# Side-chain changes in a minibinder against a putative pre-16S rRNA nuclease

The site on this putative pre-16S rRNA nuclease from Pseudomonadota mixes nonpolar side chains, including tryptophan, leucine and methionine, with acidic, basic and hydroxyl-bearing ones. A binder has to cover the nonpolar surface while leaving each polar group either a partner or access to water. The starting design is a 72-residue minibinder that meets the site with two helices.

Target sequence: MTQPEPSSTLLGFDFGEKRIGIAVGETLTGIAHPLMGLDSEANDRRFALIEKLVLDWKPQAFVVGRPRHADGGEHPIAKLAEKFGRRLAGRFNLPVTFVDETLSSAEAEAQMREQHARIRAKQDVDALAAAVILQSYLDDPNAHERLAT

Starting binder: SRRKLTEEEKEYLREFIRIIEKEIEEIKDEIRDRMLSGNPLTSEELMSLLQRIRDLEDHKAHVEQVLREDEQ

Co-folded model of the target and the binder:
Amino acid sequence: MTQPEPSSTLLGFDFGEKRIGIAVGETLTGIAHPLMGLDSEANDRRFALIEKLVLDWKPQAFVVGRPRHADGGEHPIAKLAEKFGRRLAGRFNLPVTFVDETLSSAEAEAQMREQHARIRAKQDVDALAAAVILQSYLDDPNAHERLAT
Amino acid sequence: SRRKLTEEEKEYLREFIRIIEKEIEEIKDEIRDRMLSGNPLTSEELMSLLQRIRDLEDHKAHVEQVLREDEQ
Repeated sequence: MTQPEPSSTLLGFDFGEKRIGIAVGETLTGIAHPLMGLDSEANDRRFALIEKLVLDWKPQAFVVGRPRHADGGEHPIAKLAEKFGRRLAGRFNLPVTFVDETLSSAEAEAQMREQHARIRAKQDVDALAAAVILQSYLDDPNAHERLAT
Repeated sequence: SRRKLTEEEKEYLREFIRIIEKEIEEIKDEIRDRMLSGNPLTSEELMSLLQRIRDLEDHKAHVEQVLREDEQ
């Protein structure tokens, strides 16, 4: 009779002031994959490109990485990532979850930077970092901070 | 462990595969259009577009694997 909600496509973001990495994932498969990087500082251009991705991929939610210092103290980029998450929620009326960057995330990023020097452009490394963030969410969806609506 | 997918969930994953396939074709079209336009891709731009295709093909393969395993 009434169908359960079938599945949820997600977009994940590795936010930076100059570059944003983007990944796509699906809750039914539990797998995240890199999608692309954006190399633009202009917010209007960033959101126009993100709007196209939302139209094409029809995500049901967003995941945004949030950097933390090793001691858990405030990180300047974290506030900007939170602002970016609020803009996503307001623009698209979709839920947003923040994933704190852990020590293992920092190690993965360092490995990707080393591989970037050999095999990938900066934008592709950004997309890989976003996939790590989104995969962390998919592996344990309830372990992360959902943006209050 | 793994639960069985409903027929609706399987069809949703097949549609997700079609979205991936459409994105791959759009990237291929972009490469072709740039080659024909007199504004050709740099080597770095081409490598990045090709990497995006490889990543999408890998994602598609993972979704296809989930569908195949569910049918066993």

All structures and binding outcomes described here are computational estimates, and none has been measured. Each variant is made from, and compared with, the best design so far, called the parent.

## 1. R32I

Binder R32, on helix 1, has no lasting contact with the target. Here R32I raises predicted binding, and the variant becomes the parent.

The isoleucine does not engage the target either, so contacts do not explain the gain. An effect on the binder's own fold is possible.

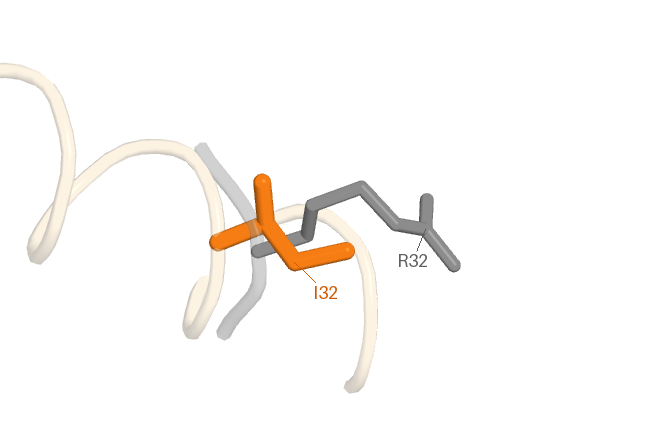
R32I, with the old side chain gray and the new one orange; target residues, blue in the close-ups, are too distant to appear here. Here and below, any dashes link polar atoms that lie close in one sampled model; the text counts only contacts that most of the models share.

## 2. E23P

Binder E23, on helix 1, rests against target W57 and holds its negative charge near that of target D56. Our model suggests that E23P has little effect on recognition of the target, and the parent is kept.

Proline still touches target W57, while binder F16 loses target V24 and binder V66 loses target T29. Relief of the charge repulsion may be offset by the strain that proline puts on a helix.

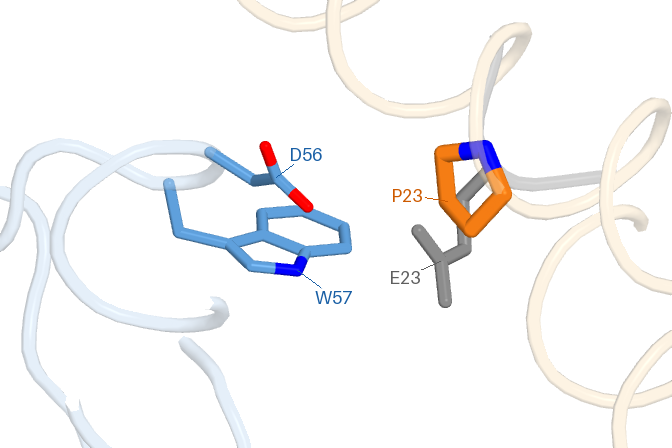
E23P beside target D56 and W57.

## 3. D55R

On helix 2, binder D55 lies against target P34 and forms a salt bridge with target R120. The computed verdict on D55R is detrimental, and the change is dropped.

Arginine retains the P34 contact and turns to target D124, making a salt bridge and a hydrogen bond to its backbone. Elsewhere, binder E23 meets target D56 and binder F16 leaves target V24. The new bonds apparently do not repay the loss of the R120 pairing, perhaps because a positive charge now sits near that arginine.

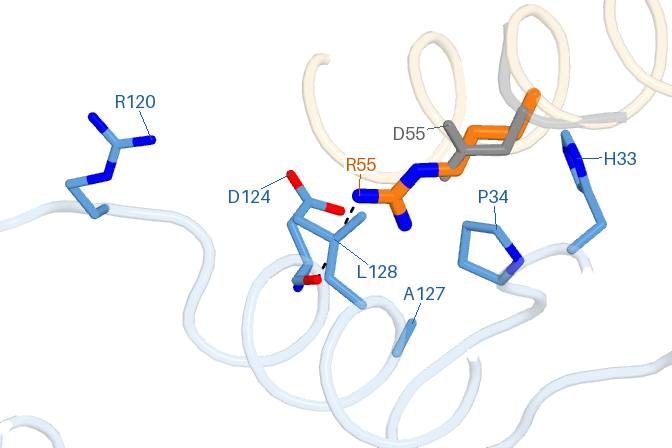
D55R among target residues including P34, R120 and D124.

## 4. L56P

Binder L56 reaches from helix 2 to target W57. Were the binder to take on L56P, the expected result would be a large loss of binding, so leucine stays.

The variant cannot be placed reliably on the target. Proline lacks the backbone amide hydrogen that a helix uses, so it probably distorts helix 2 as well as removing a nonpolar partner for the tryptophan.

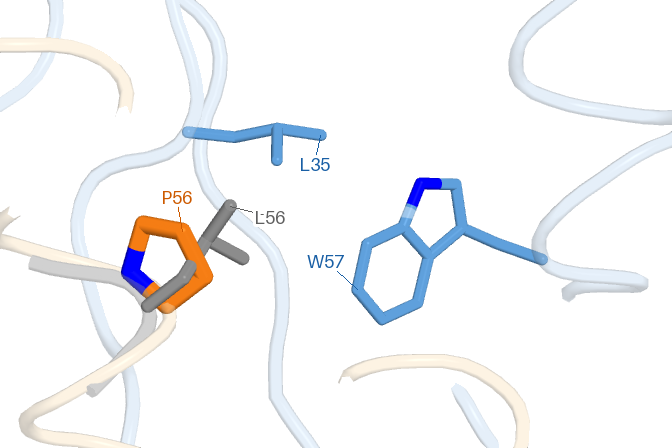
L56P laid onto the parent's pose, with target L35 and W57.

## 5. E23M

The parent still carries E23, touching target W57 and close to the like charge of target D56. Here E23M improves modelled binding, and it joins R32I in the parent.

Methionine contacts both of these target residues, although binder F16 loses target V24. Like proline, it removes the repulsion, but it also suits a helix and offers a long nonpolar chain, which may be why only methionine yields a gain.

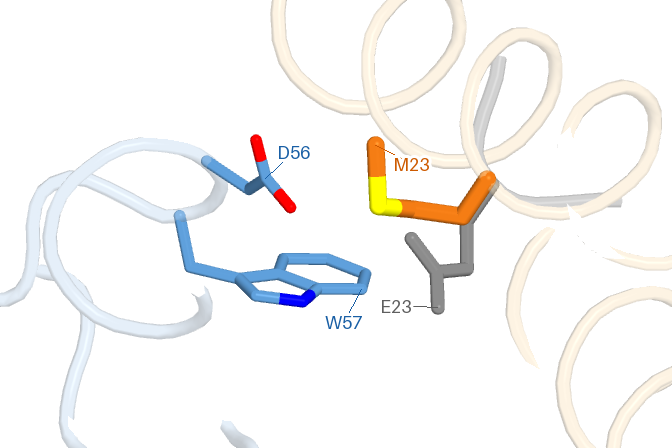
E23M beside target D56 and W57.

## 6. Y12M

Binder Y12, on helix 1, sits against target S7 and E26 and hydrogen-bonds to both the side chain and the backbone of target T9. Our model suggests that Y12M severely hinders recognition of the target, and tyrosine is retained.

No dependable bound arrangement emerges. Methionine has neither the flat ring nor the hydroxyl, and their combination probably anchors this part of the helix.

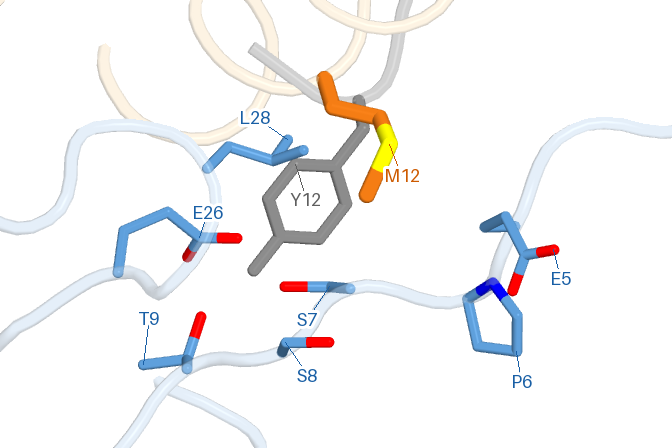
Y12M with nearby target residues including S7, T9 and E26.

## 7. L13K

Binder L13, on helix 1, makes a nonpolar contact with L28 in a target loop. L13K is predicted to be strongly detrimental and is not kept.

The position of this variant on the target is uncertain. A likely cause is that lysine brings a charge, costly to strip of water, into a contact between two leucines.

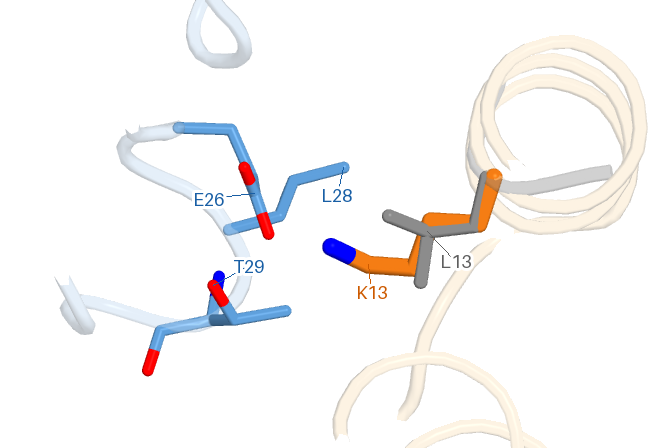
L13K laid onto the parent's pose, with target E26, L28 and T29.

## 8. E44Q

Binder E44, on helix 2, only grazes target A121 and K122. With E44Q, the binder would be expected to bind less well, so the parent stands.

Glutamine brushes target A121 alone. The two side chains are similar in size, which suggests that the negative charge matters, possibly through a loose attraction to target K122.

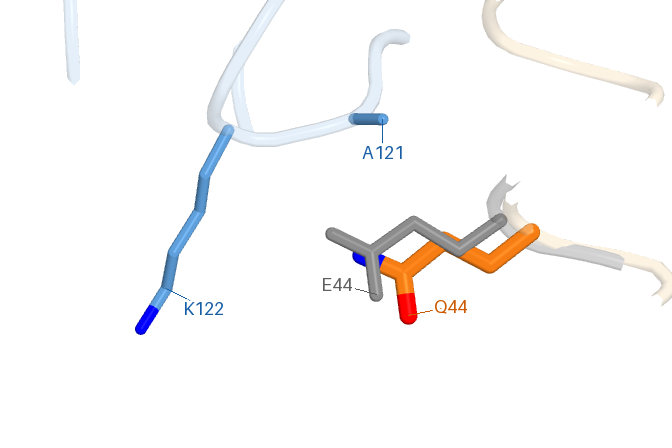
E44Q near target A121 and K122.

## 9. F16K

Binder F16, on helix 1, presses its ring against target T9, E26 and W57. Here F16K strengthens predicted binding, and it is carried forward with R32I and E23M.

Lysine hydrogen-bonds to target T9 and the backbone of target W57 while lying along target E26. Binder E44, H59 and H62 gain contacts with target A121, W57 and H33, respectively, and binder M23 loses target D56. The gain plausibly comes from an amine that satisfies polar groups the ring could only cover.

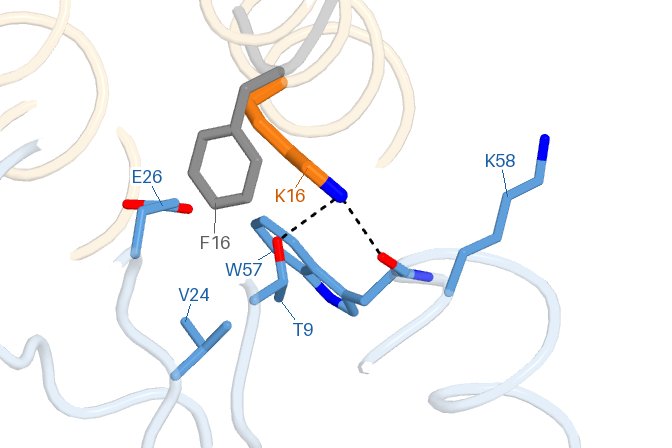
F16K among target T9, V24, E26, W57 and K58.

## 10. I20Q

Binder I20, one helical turn further on, contacts target W57. Our model suggests that I20Q greatly impairs recognition of the target, and the change is discarded.

Glutamine still touches the tryptophan. Target E26 gains a hydrogen bond from binder Y12 but loses one from binder H59, and binder E44 leaves target A121. A polar amide is probably a poor substitute for branched hydrocarbon against the indole ring, even when contact persists.

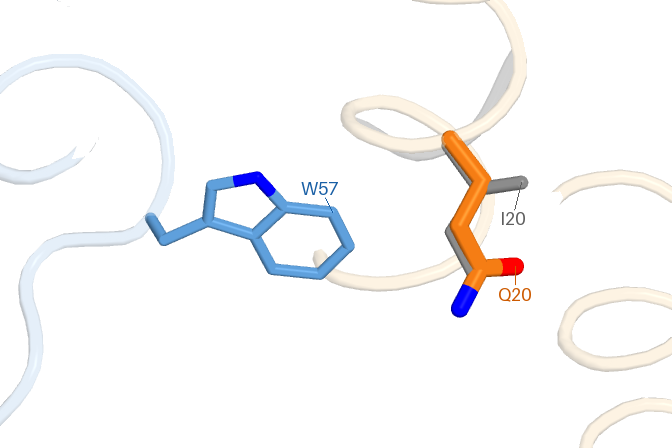
I20Q against target W57.

## 11. S48N

Binder S48, on helix 2, hydrogen-bonds to target D124. The computed verdict on S48N is inconsequential, and the parent keeps serine.

Asparagine preserves that bond and adds one to target Q123, while binder E44 loses target A121. Such a hydrogen bond may be worth little if it merely replaces one to water.

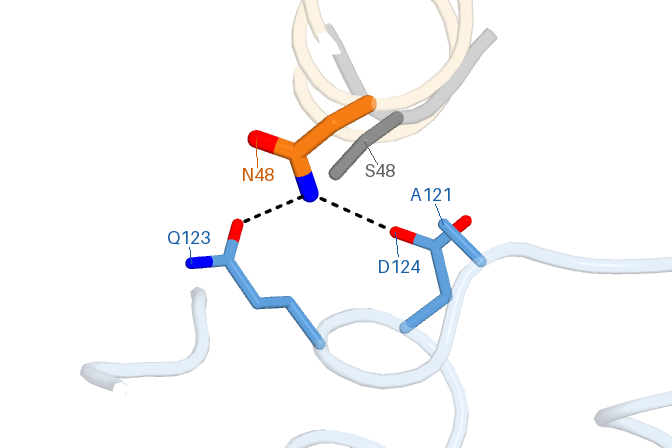
S48N with target A121, Q123 and D124.

## 12. R52Q

Binder R52, on helix 2, lies against target M36. Were the binder to adopt R52Q, the predicted result would be weaker binding, so arginine remains.

Glutamine only skims target L35 and M36, and target E26 trades its hydrogen bond with binder H59 for one with binder Y12. The shorter side chain seems unable to cover the methionine as arginine does.

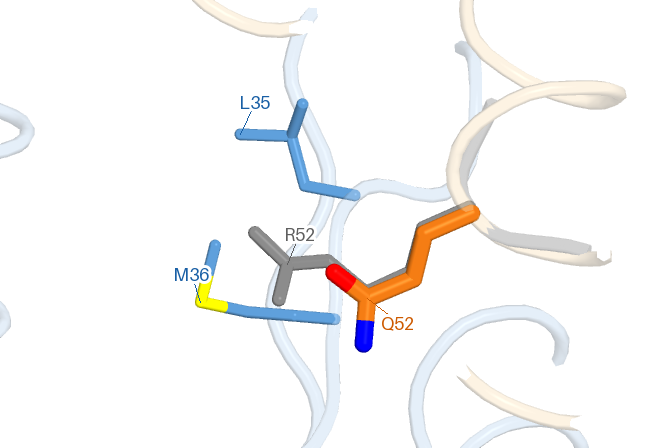
R52Q near target L35 and M36.

## 13. E8L

Binder E8, early in helix 1, makes no persistent contact with the target. Here E8L sharply lowers computed binding and is not adopted.

Leucine lightly touches Q3 and P4 near the target's N-terminus, and binder E44 loses target A121. These small shifts do not account for so large a loss. Exposing a nonpolar side chain in place of a solvated charge may contribute.

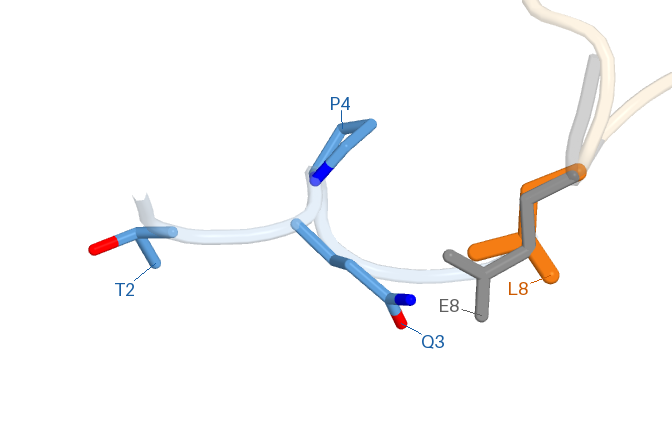
E8L near target T2, Q3 and P4.

## 14. R52D

The parent's R52 still rests on target M36. Our model suggests that R52D hinders recognition of the target, and the parent is unchanged.

Aspartate gives up that packing and sits near the like charge of target D124, which loses its hydrogen bond with binder S48. Both shorter reach and repulsion are likely to play a part.

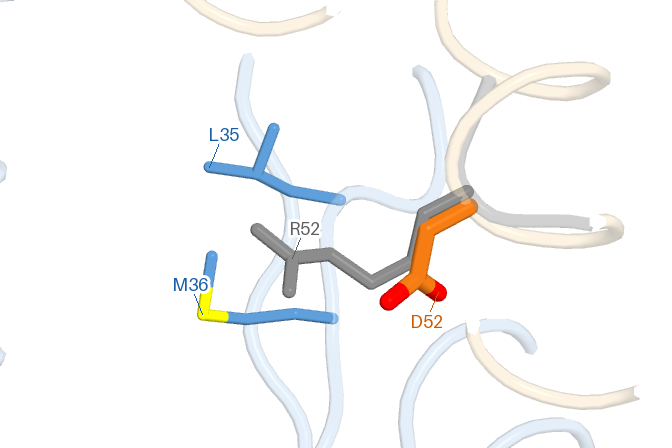
R52D near target L35 and M36.

## 15. R52S

This change puts serine in place of binder R52, the partner of target M36. R52S is computed to be strongly detrimental and is set aside.

Serine makes only a glancing contact with target L35. Glutamine, aspartate and serine all give up both the positive charge and firm packing on target M36, so either could matter. Serine's small size may explain the severity of its loss.

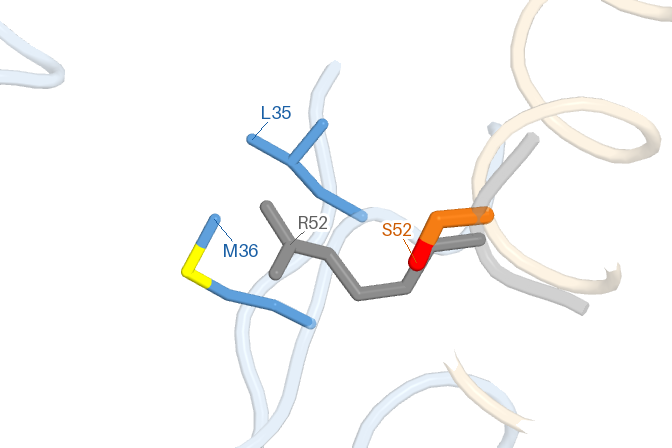
R52S near target L35 and M36.

## 16. R3E

Binder R3, in the loop before helix 1, just reaches target L28. If the binder took on R3E, the expected result would be reduced binding, so R3 is kept.

Glutamate has no stable target contact, while binder H62 gains one with target T29. The contacts explain little, though a longer-range effect of reversing the charge is possible.

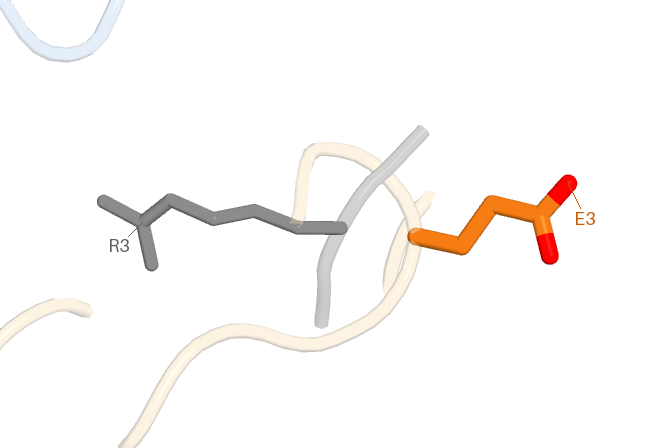
R3E, with the parent laid onto the variant's pose and no target residue near enough to draw.

## 17. E25Q

Binder E25, on helix 1, has no regular partner on the target. Here E25Q keeps predicted binding about steady, and the parent is retained.

Glutamine likewise stays clear of the target, and binder E44 loses its contact with target A121. The charge at this position appears to matter little.

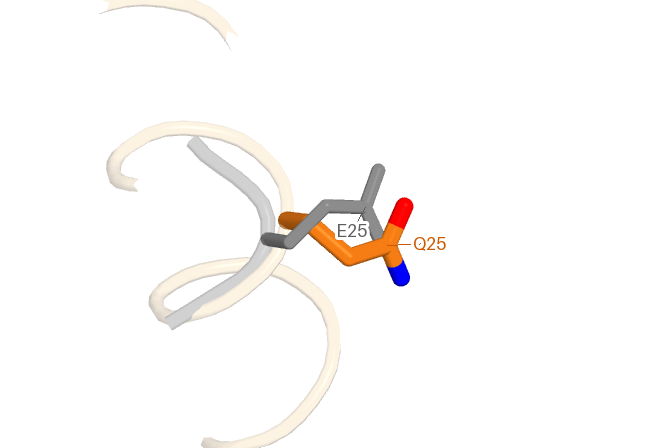
E25Q, with no target residue near enough to draw.

## The final design and what the target favors

The best design carries E23M, F16K and R32I. It is predicted to bind far better than the starting design, and its interface is modelled with confidence.

Final binder: SRRKLTEEEKEYLREKIRIIEKMIEEIKDEIIDRMLSGNPLTSEELMSLLQRIRDLEDHKAHVEQVLREDEQ

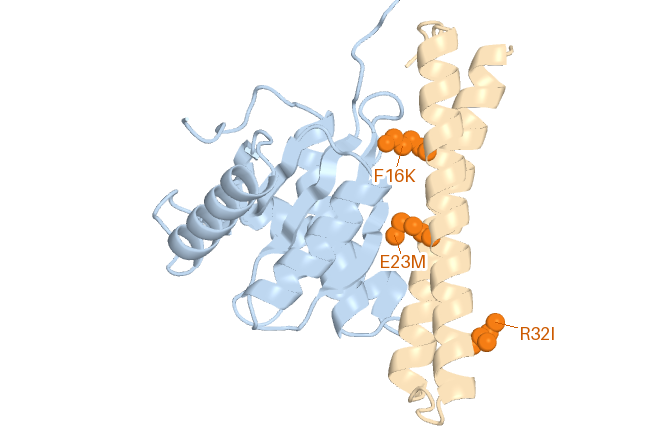
The whole final complex, with the target pale blue, the binder pale orange and the side chains that differ from the start as orange spheres.

The predictions favor nonpolar cover for target W57, supplied by binder I19, I20, M23 and L56, and for target L28, met by binder L13. At binder position 23, near target D56, an uncharged residue that suits a helix does best. Between these patches, the preferred side chains can hydrogen-bond: binder Y12 and K16 both engage target T9, and lysine outperforms phenylalanine at position 16.

On helix 2, the predictions favor the long arginine at position 52 against target M36, an acid at 55 to pair with target R120, and glutamate over glutamine at 44. Either serine or asparagine at 48 can bond to target D124. Residues with little or no contact also count, with I32, E8 and R3 preferred in the binder for reasons that remain unclear.

The changes to avoid in the binder, by these predictions, are proline at 56, loss of the tyrosine at 12, charged or polar replacements at 13 and 20, shorter side chains at 52, and charge reversal at 55.